A minibinder against phosphoribosylglycinamide formyltransferase 1

The starting design is an 84-residue minibinder that lays its first and third helices against loops and a helix of its target, phosphoribosylglycinamide formyltransferase 1 from Bacteroidota. Binding was never measured; all structures and outcomes here are computed predictions.

Target: MAQNASKPHILVAILASGSGSNAAAIVDYFQGHNFVRVVGIWTNKPNAGVVQRDAGVPVHVFIPGEDDAKLLTAWQDMGVTAVALAGYLKAVPLAWIEAFSGRMLNVHPALLPKYGGAGMYGIHIHRAVIASGETISGLTVHEVSEHYDEGPIYFQCPVSVRPEDQPEDLQARILKAEHWAFPRVLEAVLLNKPLPNPSECPA

Starting design: NSFKNLTPEEKDDLREQAEGIYNMLKDIAKERGMELQPFEELPPNVKLTDEQFEELAKAIGKERVKIAIAVLNIILAELKEADQ

Structure prediction before any mutation:
């Protein structure tokens, strides 16, 4: 009876607060995947762009704090064993971190640790990078921990800061790299495969 | 990205972001025996005293303190402009 074709998928939930472009990239990457399935996207923002996307998986709205325990129970009942934070901007409950230890990953639009910490997200990070005179920025994919984006780093992709960049130009360049990197790092971590080669990351 | 035309929700999101950064610094300062002023009382351009900077820097390093303040001030300036 035990056939390779009957093995259960690793089930992944995605959290997003904004446009959902990273969430969409993850869903697209795992479409038809033999071993990993995205079961849905959860957002704290009923009016965010991610709600309006045809993402190919269910999109759910929840209320951080109020729904944290109920959502964890729902994920566990569904058999979810991994969580991707794809632009999720709220604090992550300790109970979630403990339940998904080693399998709760985040993508951050800077080279950690310099631009990490509470509130360190979005376009204003790129404004700060440019204002500081940095010539290199990038993205970081890391395990979620309790404090300040301080979990183990799985992957970093350097992205050039060009002399004429506006913050939006840098953000878009890094976002392309995020869309490439995050699904591949997720796959590598979940399937215990080698991490992607940083030299292949779009820059 | 025009802050002059921010919706009330977008303004609330920016305030929450700024408050998140500042509360991180307040919490670190409090653990080190130092009380920073409330977020609601911040000037448009936050400056730390030398003593505040040095104590925070002991915890998270000088560069991260500078960056946190820089990002905080960028957001506060944009919130001020949007309220005009």
């Amino acid at each position: 009876m035990a056939q390779n074709a009957s093995k259960p998928h690793i089930l992944v939930a995605i959290l997003a607060s904004g446009s959902g472009s990273n969430a969409a990239a993850i869903v697209d990457y795992f479409q038809g995947h033999n071993f990993v399935r995205v079961v849905g996207i959860w957002t704290n923002k009923p009016n965010a762009g991610v709600v309006q996307r045809d993402a190919g998986v269910p999109v759910h709205v929840f209320i951080p704090g109020e729904d944290d325990a109920k959502l964890l129970t729902a994920w566990q009942d569904m058999g979810v064993t991994a969580v991707a934070l794809a632009g999720y901007l709220k604090a992550v409950p300790l109970a979630w971190i403990e339940a998904f230890s080693g399998r709760m990953l985040n993508v951050h639009p800077a080279l950690l640790p310099k631009y990490g910490g509470a509130g360190m997200y979005g376009i204003h990070i790129h404004r700060a990078v440019i204002a500081s005179g940095e010539t290199i920025s990038g993205l970081t994919v890391h395990e979620v921990s309790e404090h300040y984006d301080e979990g183990p780093i799985y992957f970093q992709c350097p992205v050039s800061v060009r002399p004429e960049d506006q913050p939006e130009d840098l953000q878009a360049r890094i976002l392309k790299a995020e869309h490439w990197a995050f699904p591949r790092v997720l796959e590598a971590v979940l399937l215990n495969k080698p991490l992607p080669n940083p030299s292949e990351c779009p820059a | 990205n025009s802050f002059k035309n921010l919706t009330p929700e977008e303004k609330d999101d920016l305030r929450e972001q700024a408050e998140g950064i500042y509360n991180m610094l307040k919490d670190i300062a409090k653990e080190r025996g130092m009380e920073l002023q409330p977020f609601e009382e911040l000037p448009p351009n936050v400056k730390l005293t030398d003593e505040q900077f040095e104590e925070l820097a002991k915890a998270i390093g000088k560069e991260r303190v500078k960056i946190a303040i820089a990002v905080l001030n960028i957001i506060l300036a944009e919130l001020k402009e949007a309220d005009q």

On binder helix 1, E9 and D13 form salt bridges with target K45, and E16 with K90, while Q17, I21 and M24 follow the target loop from G117 to Y121. Binder helix 3 runs from target K114 and Y115, across M120, to the helix bearing H124, R127 and A128.

In the M34->E variant, predicted recognition of the target is far poorer. The methionine lies in a binder loop without lasting target contact, yet with glutamate the binder cannot be placed reliably. The contacts do not explain this loss.

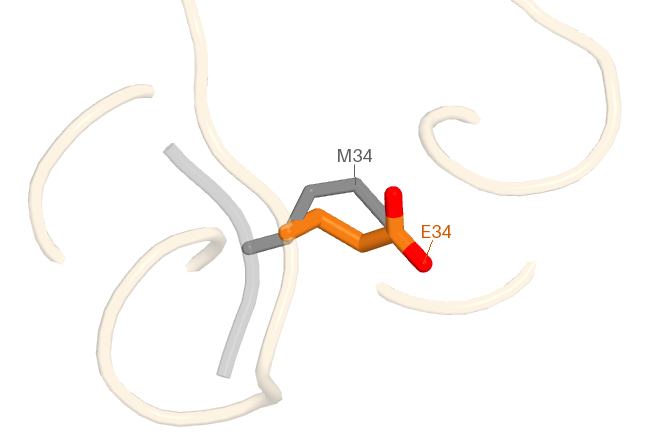
M34->E laid onto the earlier pose, with the old side chain gray and the new orange; target residues, blue in other close-ups, are too distant to appear. Each close-up shows one of several predicted models, with close polar atoms joined by dashes; some don't hold up in repeat predictions, and the text doesn't count them.

The bottom line on M24->W + P43->F is improved predicted binding. Tryptophan lies against target G117 and A118 as methionine did, and its broad ring may cover these small residues better. Loop position 43 makes no persistent contact before or after. Neither substitution can be credited alone, and both enter the best design so far.

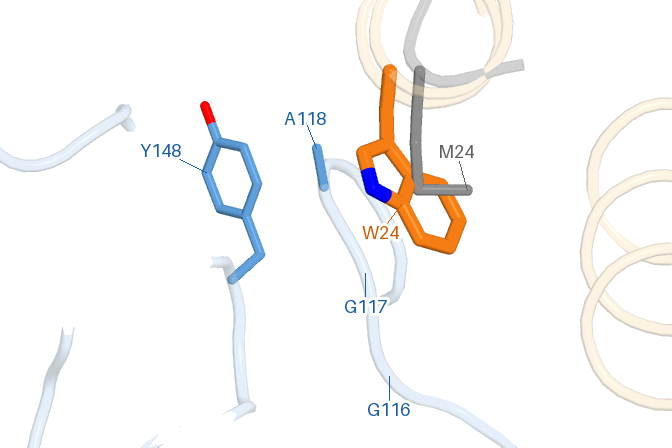
M24->W beside target G116, G117, A118 and Y148.

With I21->E + I67->V included, the binder is expected to fall far behind the best design so far. Binder I21 rested on target G119 and M120, and I67 on K114 and Y115; the variant has no dependable placement. Burying a carboxylate at position 21 is a plausible cost, though not separable from the shortening at 67.

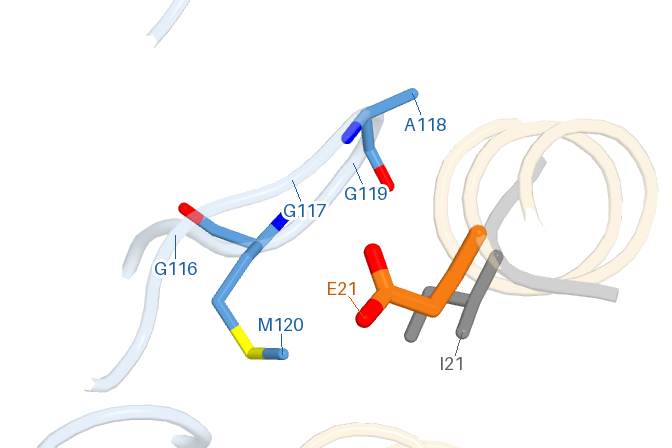
I21->E beside the target loop from G116 to M120.

Consider V71->I + I75->Q, which greatly hurts modelled binding. These helix 3 residues met target M120 and H124 respectively, and the complex now becomes uncertain. Extra bulk at 71, a polar amide at 75, or both may disturb a close nonpolar fit.

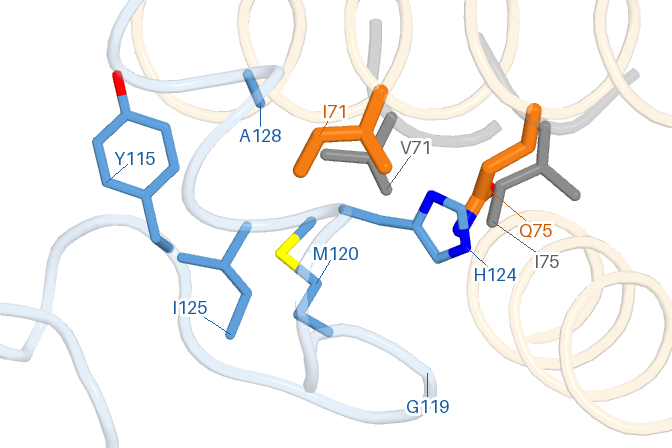
V71->I + I75->Q with target Y115, M120, H124 and A128.

The Q17->R + K66->E variant is classed, by prediction, as strongly affinity-reducing. Binder Q17 hydrogen-bonded to the backbone of target G119 and Y121, whereas K66 on helix 3 had no regular partner. No trustworthy arrangement emerges to show which change is responsible.

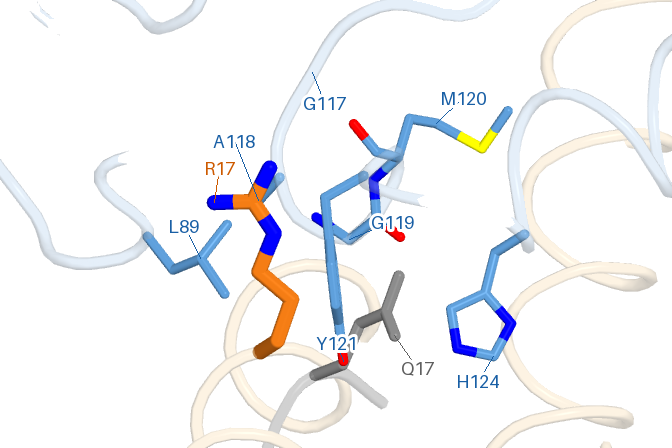
Q17->R near target G119, M120, Y121 and H124.

With E9->D + Q17->M, computed binding goes down sharply. The shorter aspartate only grazes target K45 and N47, giving up the salt bridge. Methionine still touches target Y121, but its side chain cannot reproduce glutamine's hydrogen bonds. A new contact between binder F3 and target R127 evidently does not compensate.

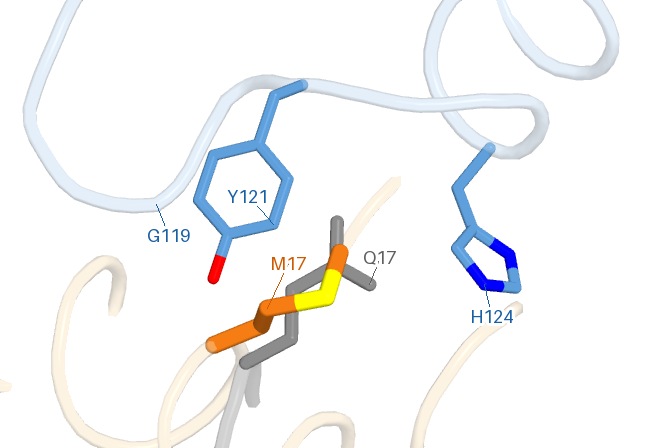
Q17->M with target G119, Y121 and H124.

In the F3->E + K47->E variant, predicted recognition is better. Neither binder loop position holds the target consistently just before or after the change, although binder V71 gains contact with target H124. The benefit may be indirect, perhaps through greater negative charge facing a site with several basic residues. Both substitutions are carried forward.

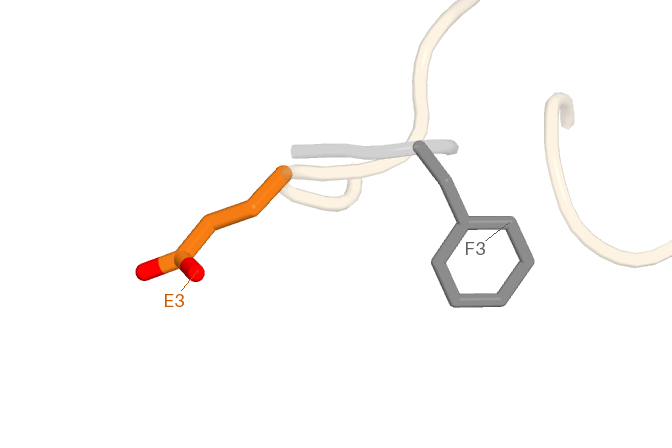
F3->E, with the old binder laid onto the new pose and no target residue near enough to draw.

The net result of Q17->R alone is poorer predicted binding. Arginine keeps the hydrogen bonds to the backbone of target G119 and Y121 and also bonds to H124, while binder E9 regains target K45. However, binder W24 loses a contact with target Y148, and V71 with H124, suggesting that the longer side chain unsettles the packing elsewhere.

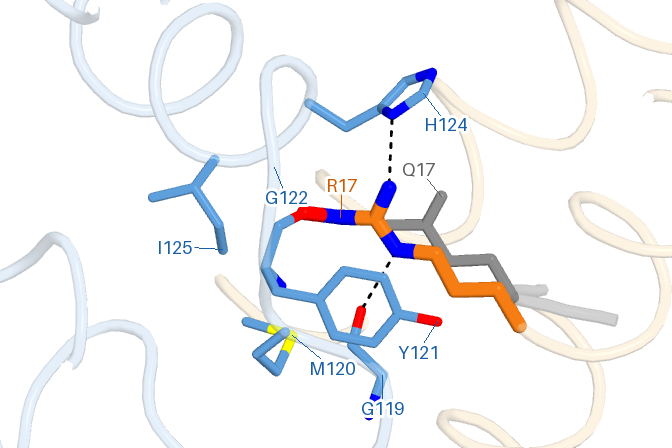
Q17->R among target G119, Y121, H124 and I125.

As long as Q17->E is present, the binder is expected to trail the best design so far by a wide margin. No convincing complex forms in the model. Glutamate has nearly glutamine's shape but is charged and lacks its hydrogen-bond donor, so it probably suits the backbone at target G119 and Y121 poorly.

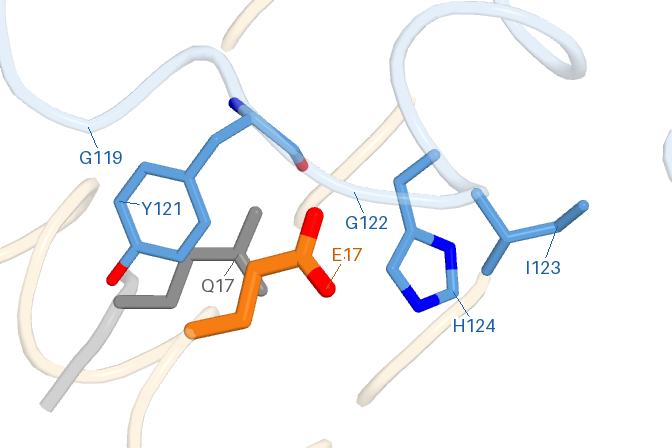
Q17->E beside target G119, Y121, G122 and H124.

Turning to Q17->M + I75->V, this pair severely hurts modelled binding. Methionine lies against target G119, Y121 and H124 without hydrogen bonding. Valine still reaches H124, though binder V71 no longer does. Nonpolar contact seems a poor replacement for the amide, but methionine has not been tried alone.

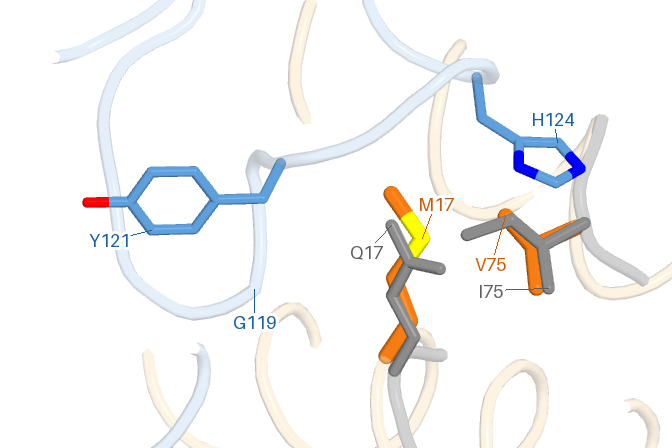
Q17->M + I75->V with target G119, Y121 and H124.

The E9->H + I67->W variant is classed as affinity-reducing in the prediction. Position 9 has no stable contact here as either residue. Tryptophan adds target P113 to the K114 and Y115 contacts of isoleucine. Binder R64 pairs with target E150 and V71 reaches Y115, but binder E63 loses its salt bridge to K114. The large ring may crowd this loop.

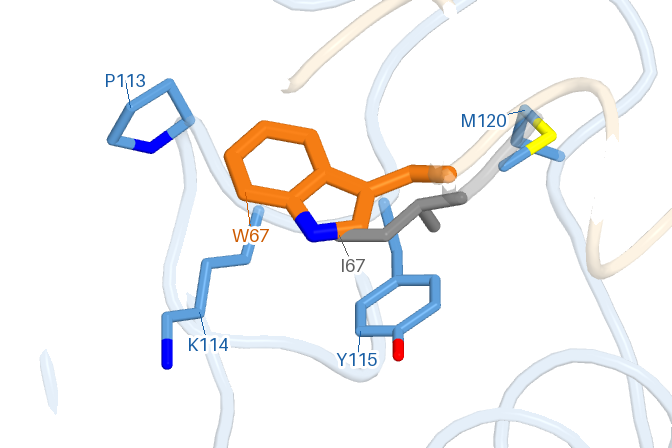
I67->W against target P113, K114, Y115 and M120.

What happens with V71->T + I74->N is that predicted binding drops steeply. Binder V71 touched target M120, H124 and I125, whereas threonine keeps only M120. Binder I74 covered target H124, R127 and A128, whereas asparagine merely brushes A131. The binder shifts and loses its salt bridges to target K45 and K90, which suggests that nonpolar packing by helix 3 also helps position helix 1.

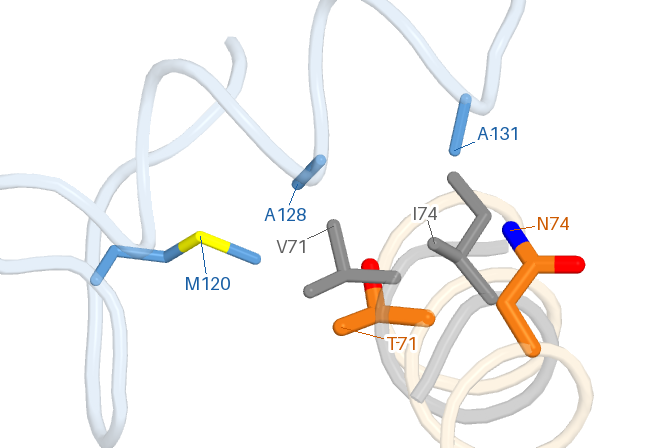
V71->T + I74->N near target M120, A128 and A131, with the old binder laid onto the new pose.

In the I21->H + V71->D variant, computed recognition is much poorer, and the binder finds no well-defined position. Both original residues touched target M120, whose nonpolar side chain is probably ill served by an imidazole and a carboxylate.

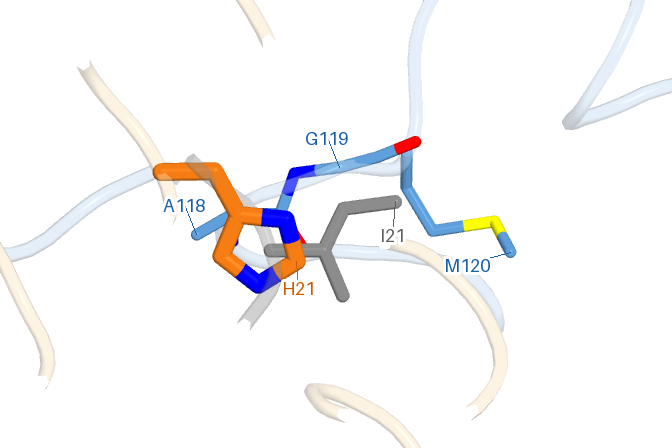
I21->H beside target A118, G119 and M120.

The bottom line on W24->G + V71->Y is far weaker predicted binding. The binder sits differently, with Y71 meeting target L111, Q156 and P158, and the G24 backbone bonding to target N197. Glycine removes the ring that covered target G117, A118 and Y148, and tyrosine may be too large for valine's place beside M120.

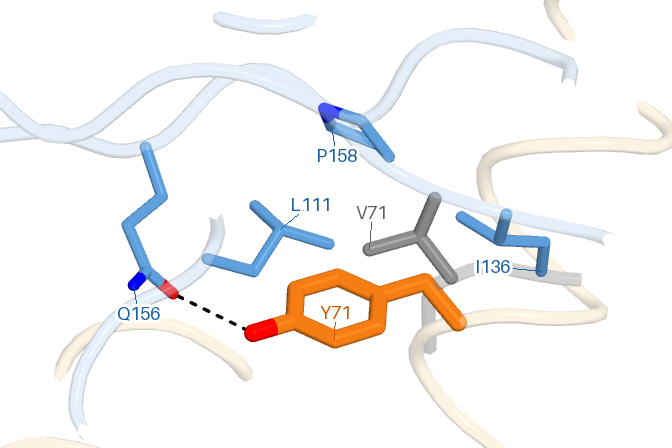
V71->Y with target L111, I136, Q156 and P158, the old binder laid onto the new pose.

With I67->A included, the binder is expected to outbind the best design so far. Alanine releases target K114 but keeps Y115, which binder V71 now also reaches. Salt bridges form from binder E9 to target K45 and from R64 to E150. Binder E63 loses its packing against target K114 but escapes the like charge of E134, and W24 leaves target Y148. A smaller side chain may let helix 3 settle more comfortably, and the substitution is kept.

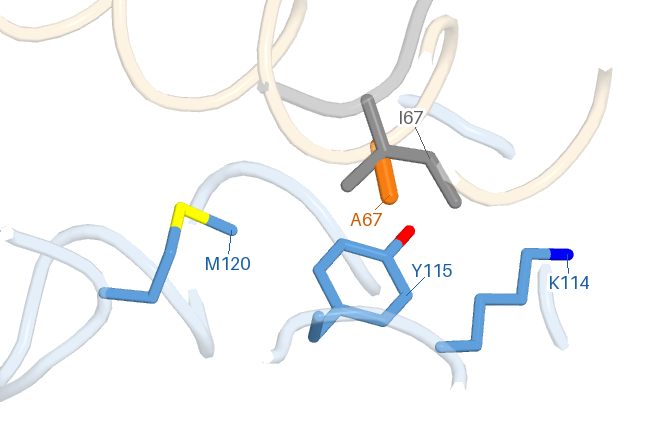
I67->A with target K114, Y115 and M120.

Consider D13->K + V71->F, which greatly hurts predicted binding and leaves the binder's position unresolved. Lysine puts a positive charge where aspartate paired with target K45, and phenylalanine may overfill the space among target Y115, M120, H124 and A128. Either could account for the loss.

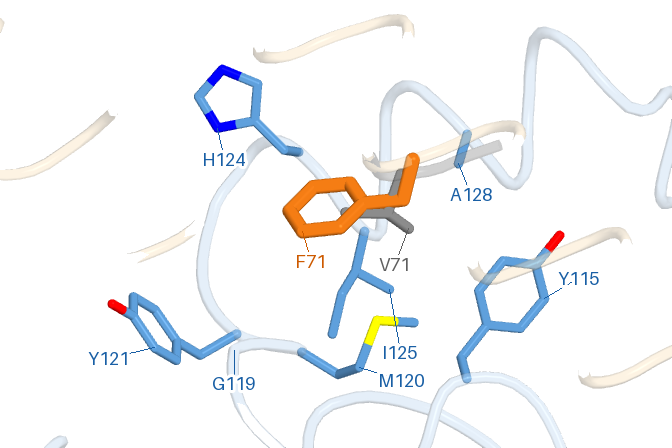
V71->F laid onto the earlier pose, among target Y115, M120, H124 and A128.

The A70->V variant is classed as roughly affinity-neutral in the model. On helix 3, alanine only skimmed target A128 and S132, while valine rests on A128. Binder E63 and E78 gain packing against target K114 and H124, but V71 loses Y115. These changes may offset one another, and alanine stays.

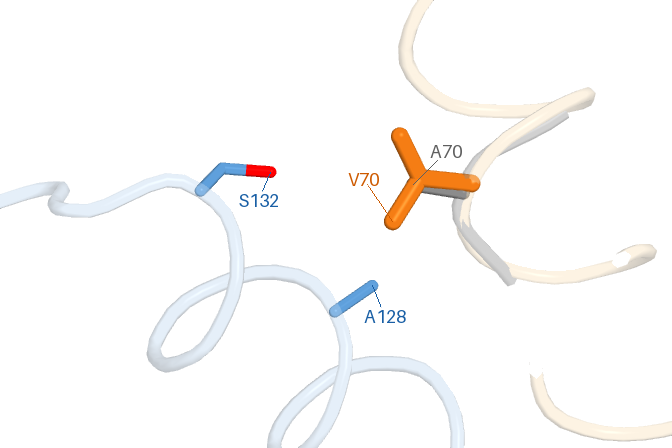
A70->V beside target A128 and S132.

The best design overall carries F3->E + M24->W + P43->F + K47->E + I67->A. Its interface is modelled with confidence, and it is predicted to bind far better than the starting design.

Final design: NSEKNLTPEEKDDLREQAEGIYNWLKDIAKERGMELQPFEELFPNVELTDEQFEELAKAIGKERVKAAIAVLNIILAELKEADQ

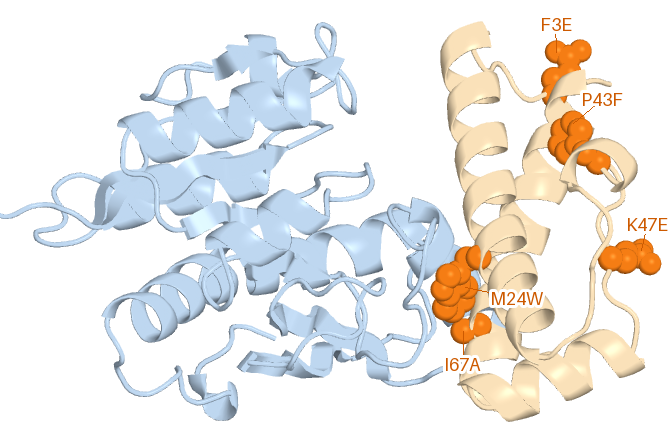
The final complex, with the target pale blue, the binder pale orange and side chains that differ from the start as orange spheres.

Against this target, the predictions favor a neutral, hydrogen-bonding glutamine at binder position 17, facing the backbone of target G119 and Y121; arginine and glutamate each fare worse on their own. They also favor nonpolar binder residues, with I21 and a compact V71 on target M120, and I74 and I75 along the H124 helix, although this evidence comes from paired substitutions. Alanine is preferred at 67 beside target Y115. Tryptophan at 24 suits target G117 and A118, but shares its credit with F43, as binder E3 and E47 share theirs. Around this core, the favored design pairs acidic residues at 9, 13, 16, 63 and 78 with target K45, K90, K114 and R127, and R64 with target E150. The predictions disfavor charged or polar residues in the nonpolar patch, added bulk at 67 or 71, and glutamate in place of binder M34, despite its distance from the target.